Reshaping a minibinder's interface with ycf83

The binder covered a mixed surface on ycf83, an uncharacterized protein from Pyropia yezoensis. At its centre lay a short helix with exposed leucines and a tyrosine, bordered by an acidic patch and by a loop offering hydrogen bonds.

Target sequence: MEGNMGFITITKPALKQIAILKNDHENDVHLRIGVRQGGCSGMSYSMNFEHVDKLKDTDERLRLDNFSVVCDPKSLLYLYGLSLDFSSELIGGGFQFSNPNASQTCGCGKSFSG

Starting binder, 76 residues: SRELRLLLEITELMERMAARPEEASDADKRRLIRLLRQLAKEGVFAELERAVRRGDFAEIREYARYFRRVYRKMNQ

Predicted structure:
């Protein structure tokens, strides 16, 4: 487990994959994680690289070695205890959000835009 | 906003229950669960609801600290 344990736990496989994807972006980006109600488990998660100029004073930031992960205050409410993992499995692979506070975890609502 | 007021009410209730566990009633537990379900769809806070039903005030205290932190950021 790397970095400051703020609002989210990010596994080593997920950190590795994020670093790979970040190489396709400018150096001045951070990873924004968002949450809204919806989807099959009642939650919809998003992940987006965005330029660091988009950082707001009210955002929560987790500083890692090579980049930051940020989240707006409203999304923070729903992220408590969230784990972000990555799997290379052919079925069900990709980034996986696990929220132990919710009754069900699913892959629905994942998005990645750059 | 309604969401911010609801978050504050939930946070204050959890803080009071954790500070004075011997005074936390079944009515307090029912009220907290009702407020949580007004804040989000059923299931979103399933683990917190279980902690409330068990009277796990240590866990309630940790949630209260987190909710207070979020409230402060939203209220900036």
């Amino acid at each position: 487990m790397e970095g400051n344990m703020g609002f989210i736990t990010i596994t080593k496989p997920a950190l590795k994959q994020i670093a790979i994807l970040k190489n396709d972006h400018e150096n001045d980006v951070h990873l924004r994680i968002g949450v809204r109600q919806g989807g099959c488990s009642g939650m919809s998660y998003s992940m987006n690289f965005e330029h660091v100029d988009k950082l707001k004073d009210t955002d929560e930031r987790l500083r890692l070695d090579n980049f930051s992960v940020v989240c707006d205050p409203k999304s923070l409410l729903y992220l408590y205890g969230l784990s972000l993992d990555f799997s290379s499995e052919l079925i069900g692979g990709g980034f996986q959000f696990s929220n132990p506070n919710a009754s069900q975890t699913c892959g629905c609502g994942k998005s990645f835009s750059g | 906003s309604r969401e911010l007021r609801l978050l504050l009410e939930i946070t204050e209730l959890m803080e009071r229950m954790a500070a004075r566990p011997e005074e936390a009633s079944d009515a307090d537990k029912r009220r907290l669960i009702r407020l949580l379900r007004q804040l989000a769809k059923e299931g979103v806070f399933a683990e917190l609801e279980r902690a409330v039903r068990r009277g796990d005030f240590a866990e309630i205290r940790e949630y209260a600290r987190y909710f207070r932190r979020v409230y402060r950021k939203m209220n900036q």

All structures and changes in binding described here were computed, and none was measured. Each trial made substitutions in the parent sequence, meaning the best design up to that point.

At the start, binder L7, L39, F67 and V70 gathered around target L77, while V44 and F45, in the loop after the binder's second helix, leaned on target Y78. The beginning of the third helix paired with the backbone of target N101. Along the fourth helix, binder Y63 and Y66 met target Y80, and binder R69 and K73 formed salt bridges with target E60.

In the first trial, L7->I/A40->W/V44->Y was about level with the parent sequence by the score, and was not kept. Binder L7 had touched target L77, V44 had rested on target M43 and Y78, and A40 had only grazed the surface. The variant could not be placed reliably, so it was unclear how the larger rings were accommodated.

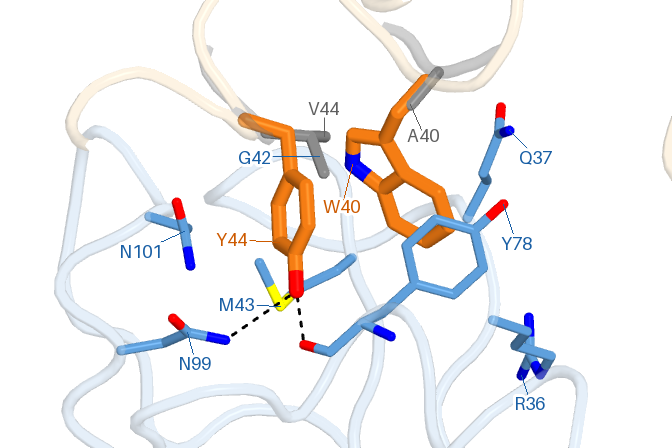
V44->Y and A40->W near target Q37, M43 and Y78, with old side chains in gray, new ones in orange and target residues in blue. Each close-up shows one of several predicted models, with close polar atoms joined by dashes; the text counts only contacts that most of the models share.

A40->N/M74->W made the design less likely to bind, by the model. Binder M74 had lain against target P73, and a rigid tryptophan may fit there less easily than a flexible methionine. Without a trustworthy structure, however, neither substitution could be singled out.

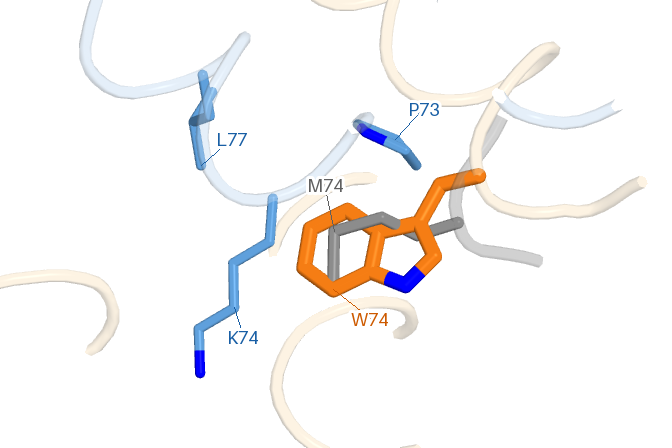
M74->W beside target P73, K74 and L77.

The pair F45->L/K73->N was predicted to destabilize the complex. Binder F45 had contacted target Y78, while K73 had combined its salt bridge with a hydrogen bond to the backbone of target D59 and packing against target P73 and L76. The new arrangement was uncertain, but a short, neutral asparagine would be unlikely to replace both the reach and the charge of lysine.

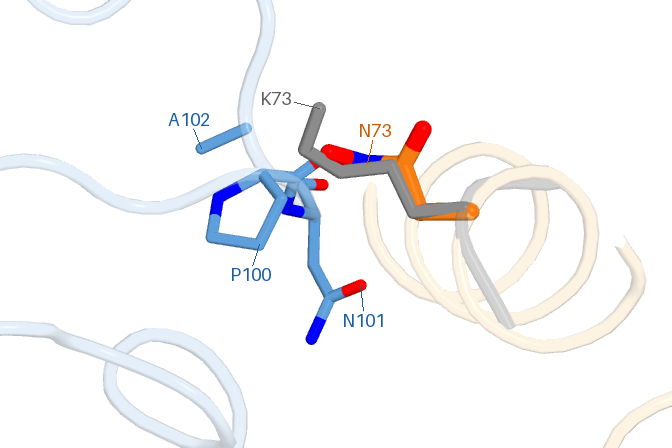
K73->N with target P100, N101 and A102, the old binder overlaid on the new pose.

With E47->D/Y66->H, the design was superior by the score and became the parent sequence. Binder H66 preserved the tyrosine's hydrogen bond to the backbone of target L76 and its packing with L76 and Y80, as another ring with a hydrogen bond donor can. Binder D47 lay against target P100, giving up the backbone pairing with N101. Elsewhere, binder F45 reached target L77, but hydrogen bonds to target Q37 and Y78 disappeared. This mixed exchange did not clearly explain the gain.

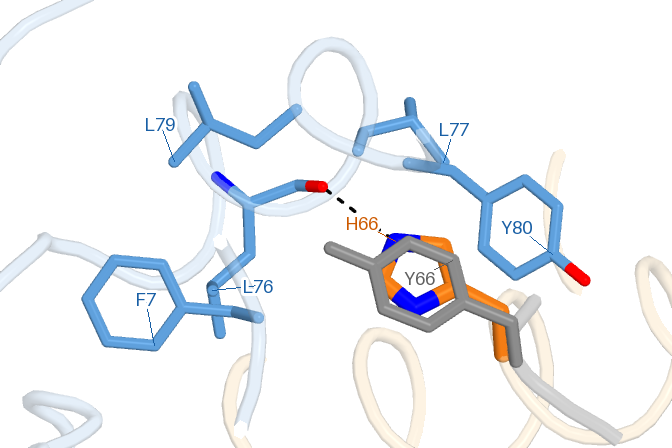
Y66->H among target F7, L76 and Y80.

Next, D28->E/D47->E/K73->R left the design about as likely to bind, by the model, and the parent sequence stayed. Binder position 28 had no lasting contact in either form, and E47 recovered the backbone bond to target N101. Binder R73 held the salt bridge with target E60 but lacked the lysine's contacts with target D59, P73 and L76. Gains and losses may have cancelled.

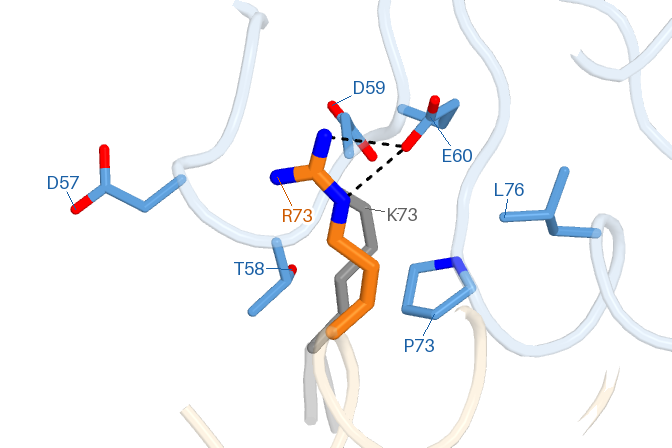
K73->R near target D59, E60, P73 and L76.

V44->S/A46->L/V52->I was predicted to stabilize the complex greatly, and all three substitutions were carried forward. Where binder A46 had only brushed target N101, L46 hydrogen-bonded to it through the backbone and packed along target N101, A102 and S103. Binder S44 remained on target Y78 but left M43, and position 52 made no steady contact. Binder A40 also settled on target Y78, while binder L48 and R50 gained hydrogen bonds to target N101 and P100, respectively.

The first turn of a helix has unpaired backbone amides, which suit a loop rich in hydrogen bond acceptors. The larger leucine plausibly helped seat that turn against the target, although its effect was not separated from those of its companions.

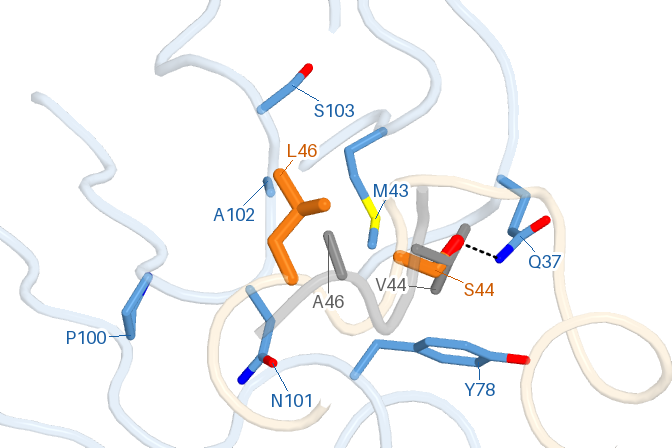
V44->S and A46->L with target M43, Y78, N101, A102 and S103.

The combination G43->S/F45->T/H66->I was far inferior by the score. Binder F45 had covered target L77 and Y78, H66 had fitted among target F7, L76 and Y80, and G43 had skimmed the target loop. No dependable placement emerged. Losing two rings and the histidine's hydrogen bond could account for the result, as could restricting a flexible glycine.

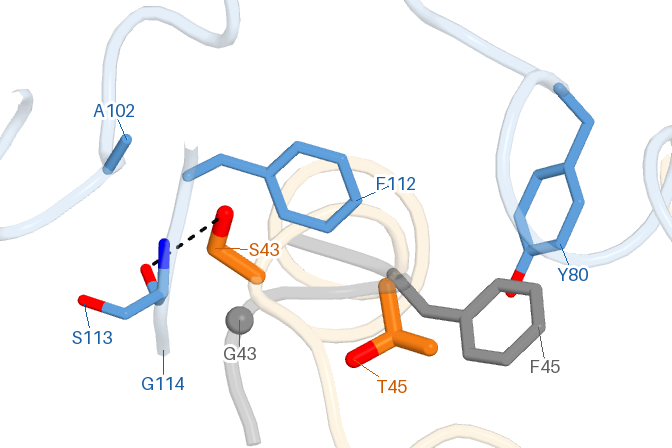
G43->S and F45->T with target Y80, A102 and F112, the old binder overlaid on the new pose.

After A40->G/D47->E/H66->Y, the design was less likely to bind, by the model. Lacking alanine's methyl group, binder G40 scarcely reached target Y78. Binder E47 lost the aspartate's backbone pairing with target P100, and Y66 kept target L76 and Y80 but not F7. The contacts of binder F45 with target L77 and binder R50 with target P100 also vanished, so the cost may have been spread across the interface.

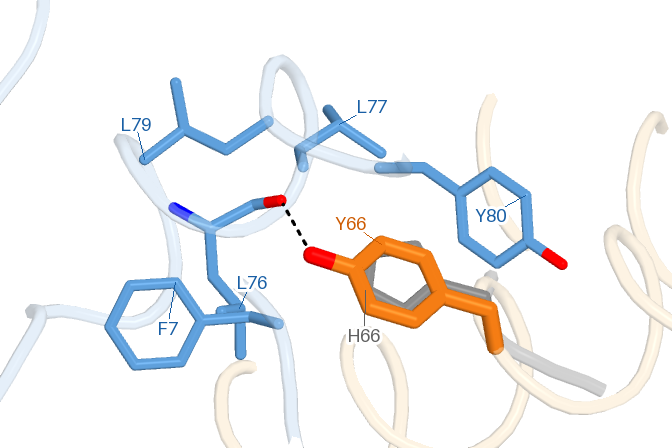
H66->Y beside target F7, L76 and Y80.

K41->G/D47->E/H66->Y was predicted to destabilize the complex severely. Binder K41 had rested on target Q37, which glycine hardly touched. Binder Y66 retained the histidine's partners and added target L77, yet binder F45 again left that leucine, and the hydrogen bonds to target P100 were again missing. Extra contacts at one position thus did not guarantee a better design.

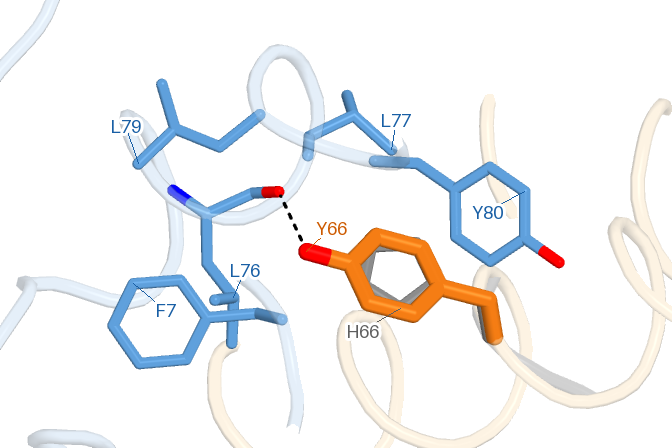
H66->Y with target F7, L76, L77 and Y80.

On its own, D47->E/H66->Y was far inferior to the parent sequence by the score. Binder Y66 made the same kinds of contact as H66, but E47 lost its packing on target N101 and its backbone bond to P100. Binder S44, F45 and R50 parted from target Y78, L77 and P100, respectively. The glycines in the two preceding trials were therefore not needed for a loss, since this pair sufficed.

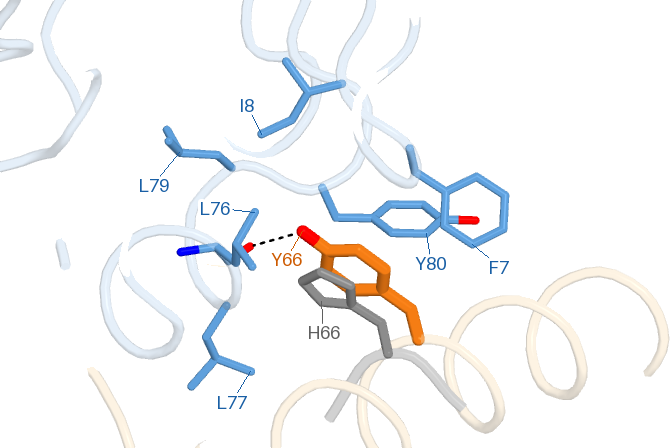
H66->Y near target F7, I8, L76 and Y80.

By the model, E62->F/M74->D made the design much less likely to bind. Binder E62 had been at the fringe of target Y80, and M74 had covered target P73. The variant's position was unresolved, but a short, charged aspartate would be a poor partner for a nonpolar proline ring and might be repelled by the nearby acidic patch. The phenylalanine may also have contributed.

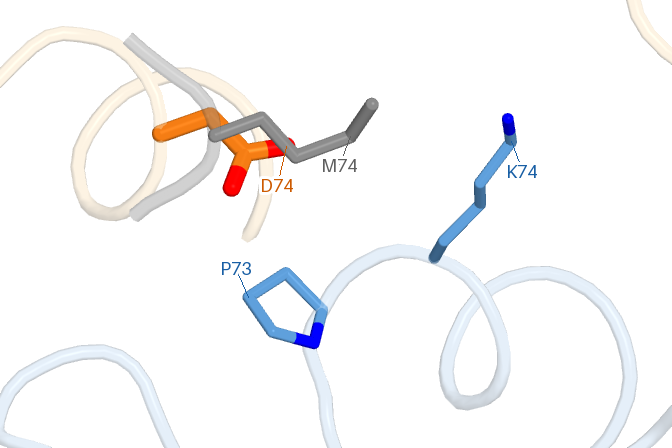
M74->D next to target P73 and K74.

A40->G/H66->Y was probably inferior by the score. Binder Y66 reproduced the histidine's contacts, whereas G40 largely withdrew from target Y78. That hinted at a use for alanine's methyl group, but only weakly, because adding the same glycine to D47->E/H66->Y had not deepened that pair's loss.

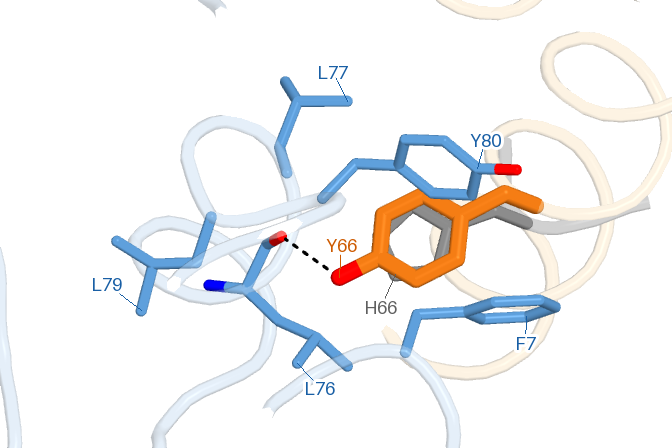
H66->Y and the surrounding target F7, L76, L79 and Y80.

The substitutions Y63->R/V70->I were predicted to destabilize the complex. Binder R63 still met target Y80 and hydrogen-bonded to N101, but no longer packed against that asparagine. Binder I70 touched target P73, L76 and L77 just as valine had. Among other changes, binder L46 lost a hydrogen bond to target N101, and binder F45 left target L77. The flat tyrosine ring may have supported the target loop better, or the bulkier isoleucine may have shifted the helix.

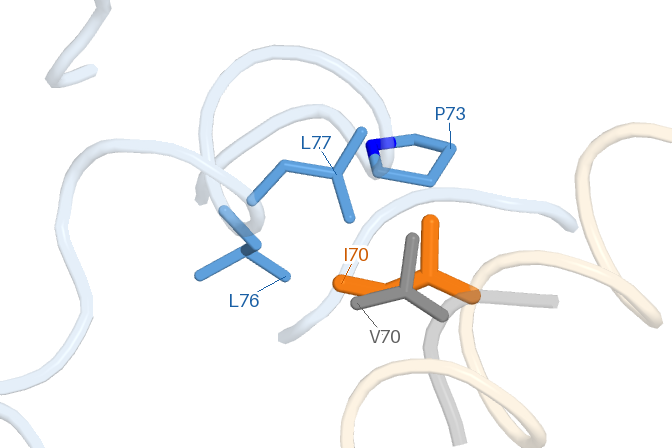
V70->I facing target P73, L76 and L77.

D47->E/E59->K/H66->Y made the design more likely to bind, by the model, and gave the new parent sequence. This time binder E47 kept the backbone pairing with target P100, while Y66 held the histidine's contacts. Binder L39 gained packing on target L77 and binder E62 a hydrogen bond to target Y80, although binder R50 lost its bond to target P100.

Because D47->E/H66->Y alone had fared so badly on the same parent sequence, the comparison isolated E59->K as the difference. Yet neither glutamate nor lysine at binder position 59 touched the target steadily. The charge reversal presumably acted indirectly, perhaps by positioning binder E62 one helical turn away or by improving the overall electrostatic match.

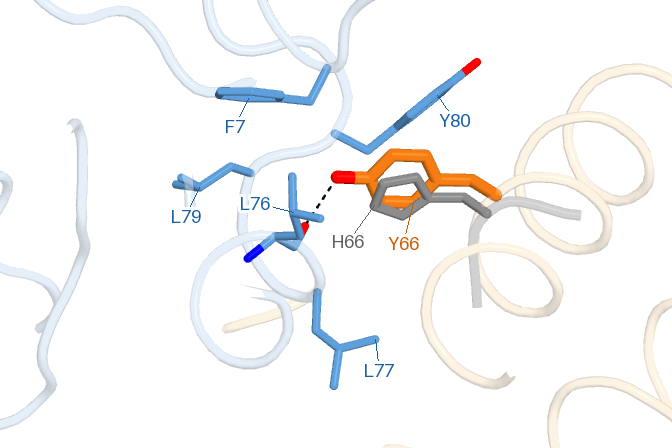
H66->Y alongside target F7, L76, L77 and Y80.

E62->G/Y66->H was inferior by the score. Glycine removed the hydrogen bond from binder position 62 to target Y80, whereas H66 kept the tyrosine's partners. Binder L39, A40 and S44 lost their packing on target L77 and Y78, and new hydrogen bonds from binder L39 and S44 apparently did not compensate. Glycine might also have loosened the fourth helix, though the two substitutions were not tested separately.

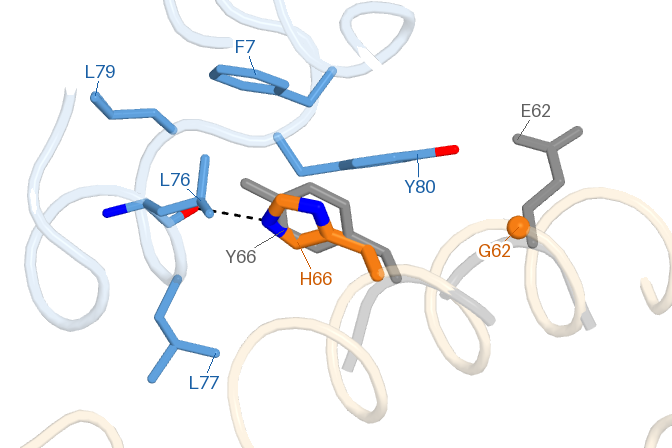
Y66->H and E62->G near target F7, L76 and Y80.

For G43->F/R69->Y/K73->N, the prediction was a strongly destabilized complex. Binder F43 gained packing on target M43 and Y78, but binder A40 and S44 came away from that tyrosine, and binder E47 lost its backbone bond to target P100. Both salt bridges to target E60 were gone: binder Y69 offered only a hydrogen bond, and N73 was almost out of reach. Lost charge pairing was a plausible cause, consistent with the earlier trial containing K73->N, though crowding by phenylalanine could have added to it.

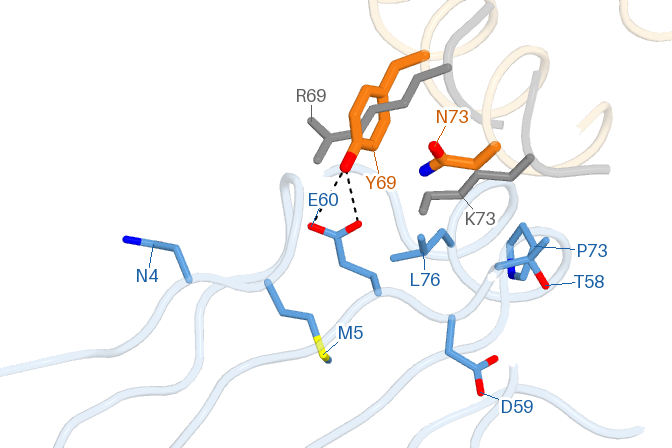
K73->N and R69->Y with target T58, D59, E60 and P73.

The best design overall came from the D47->E/E59->K/H66->Y trial. It was far superior to the start by the score, and its interface was modelled with confidence. With binder positions 47 and 66 back at their original residues, its net changes were V44->S/A46->L/V52->I/E59->K.

Final sequence: SRELRLLLEITELMERMAARPEEASDADKRRLIRLLRQLAKEGSFLELERAIRRGDFAKIREYARYFRRVYRKMNQ

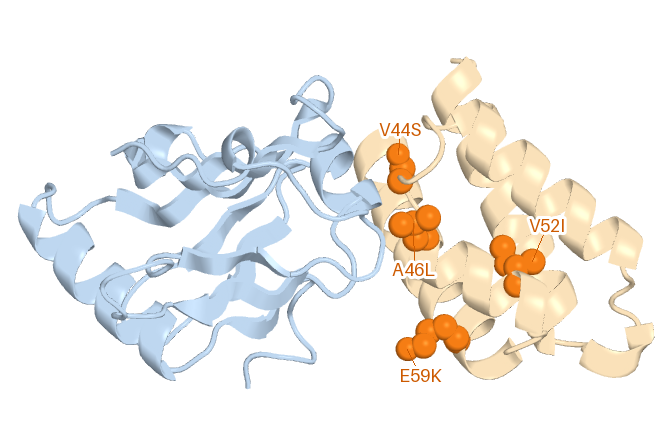
The whole final complex, with the target in pale blue, the binder in pale orange and side chains that differ from the start as orange spheres.

Taken together, the predictions favored a binder that covered target L76, L77 and Y78 with nonpolar side chains, here L39, A40, F45, F67 and V70, with binder M74 on target P73. They favored backbone hydrogen bonds from binder positions 45 to 48 to target P100 and N101, with leucine at 46 accompanied by S44 and I52. Near target Y80, the preferred binder had glutamate at 62, tyrosine at 63 and a hydrogen-bonding ring at 66. Whether D47 with H66 or E47 with Y66 served well depended on context, and the latter pair benefited from lysine at 59, outside the contact surface. Opposite target E60, the predictions favored long, positive side chains at binder positions 69 and 73.

The changes to avoid, all judged in combination with others, were neutralizing those positive residues, removing the rings at binder positions 45, 63 or 66, enlarging G43, replacing E62 with glycine or phenylalanine, and putting aspartate or tryptophan at 74.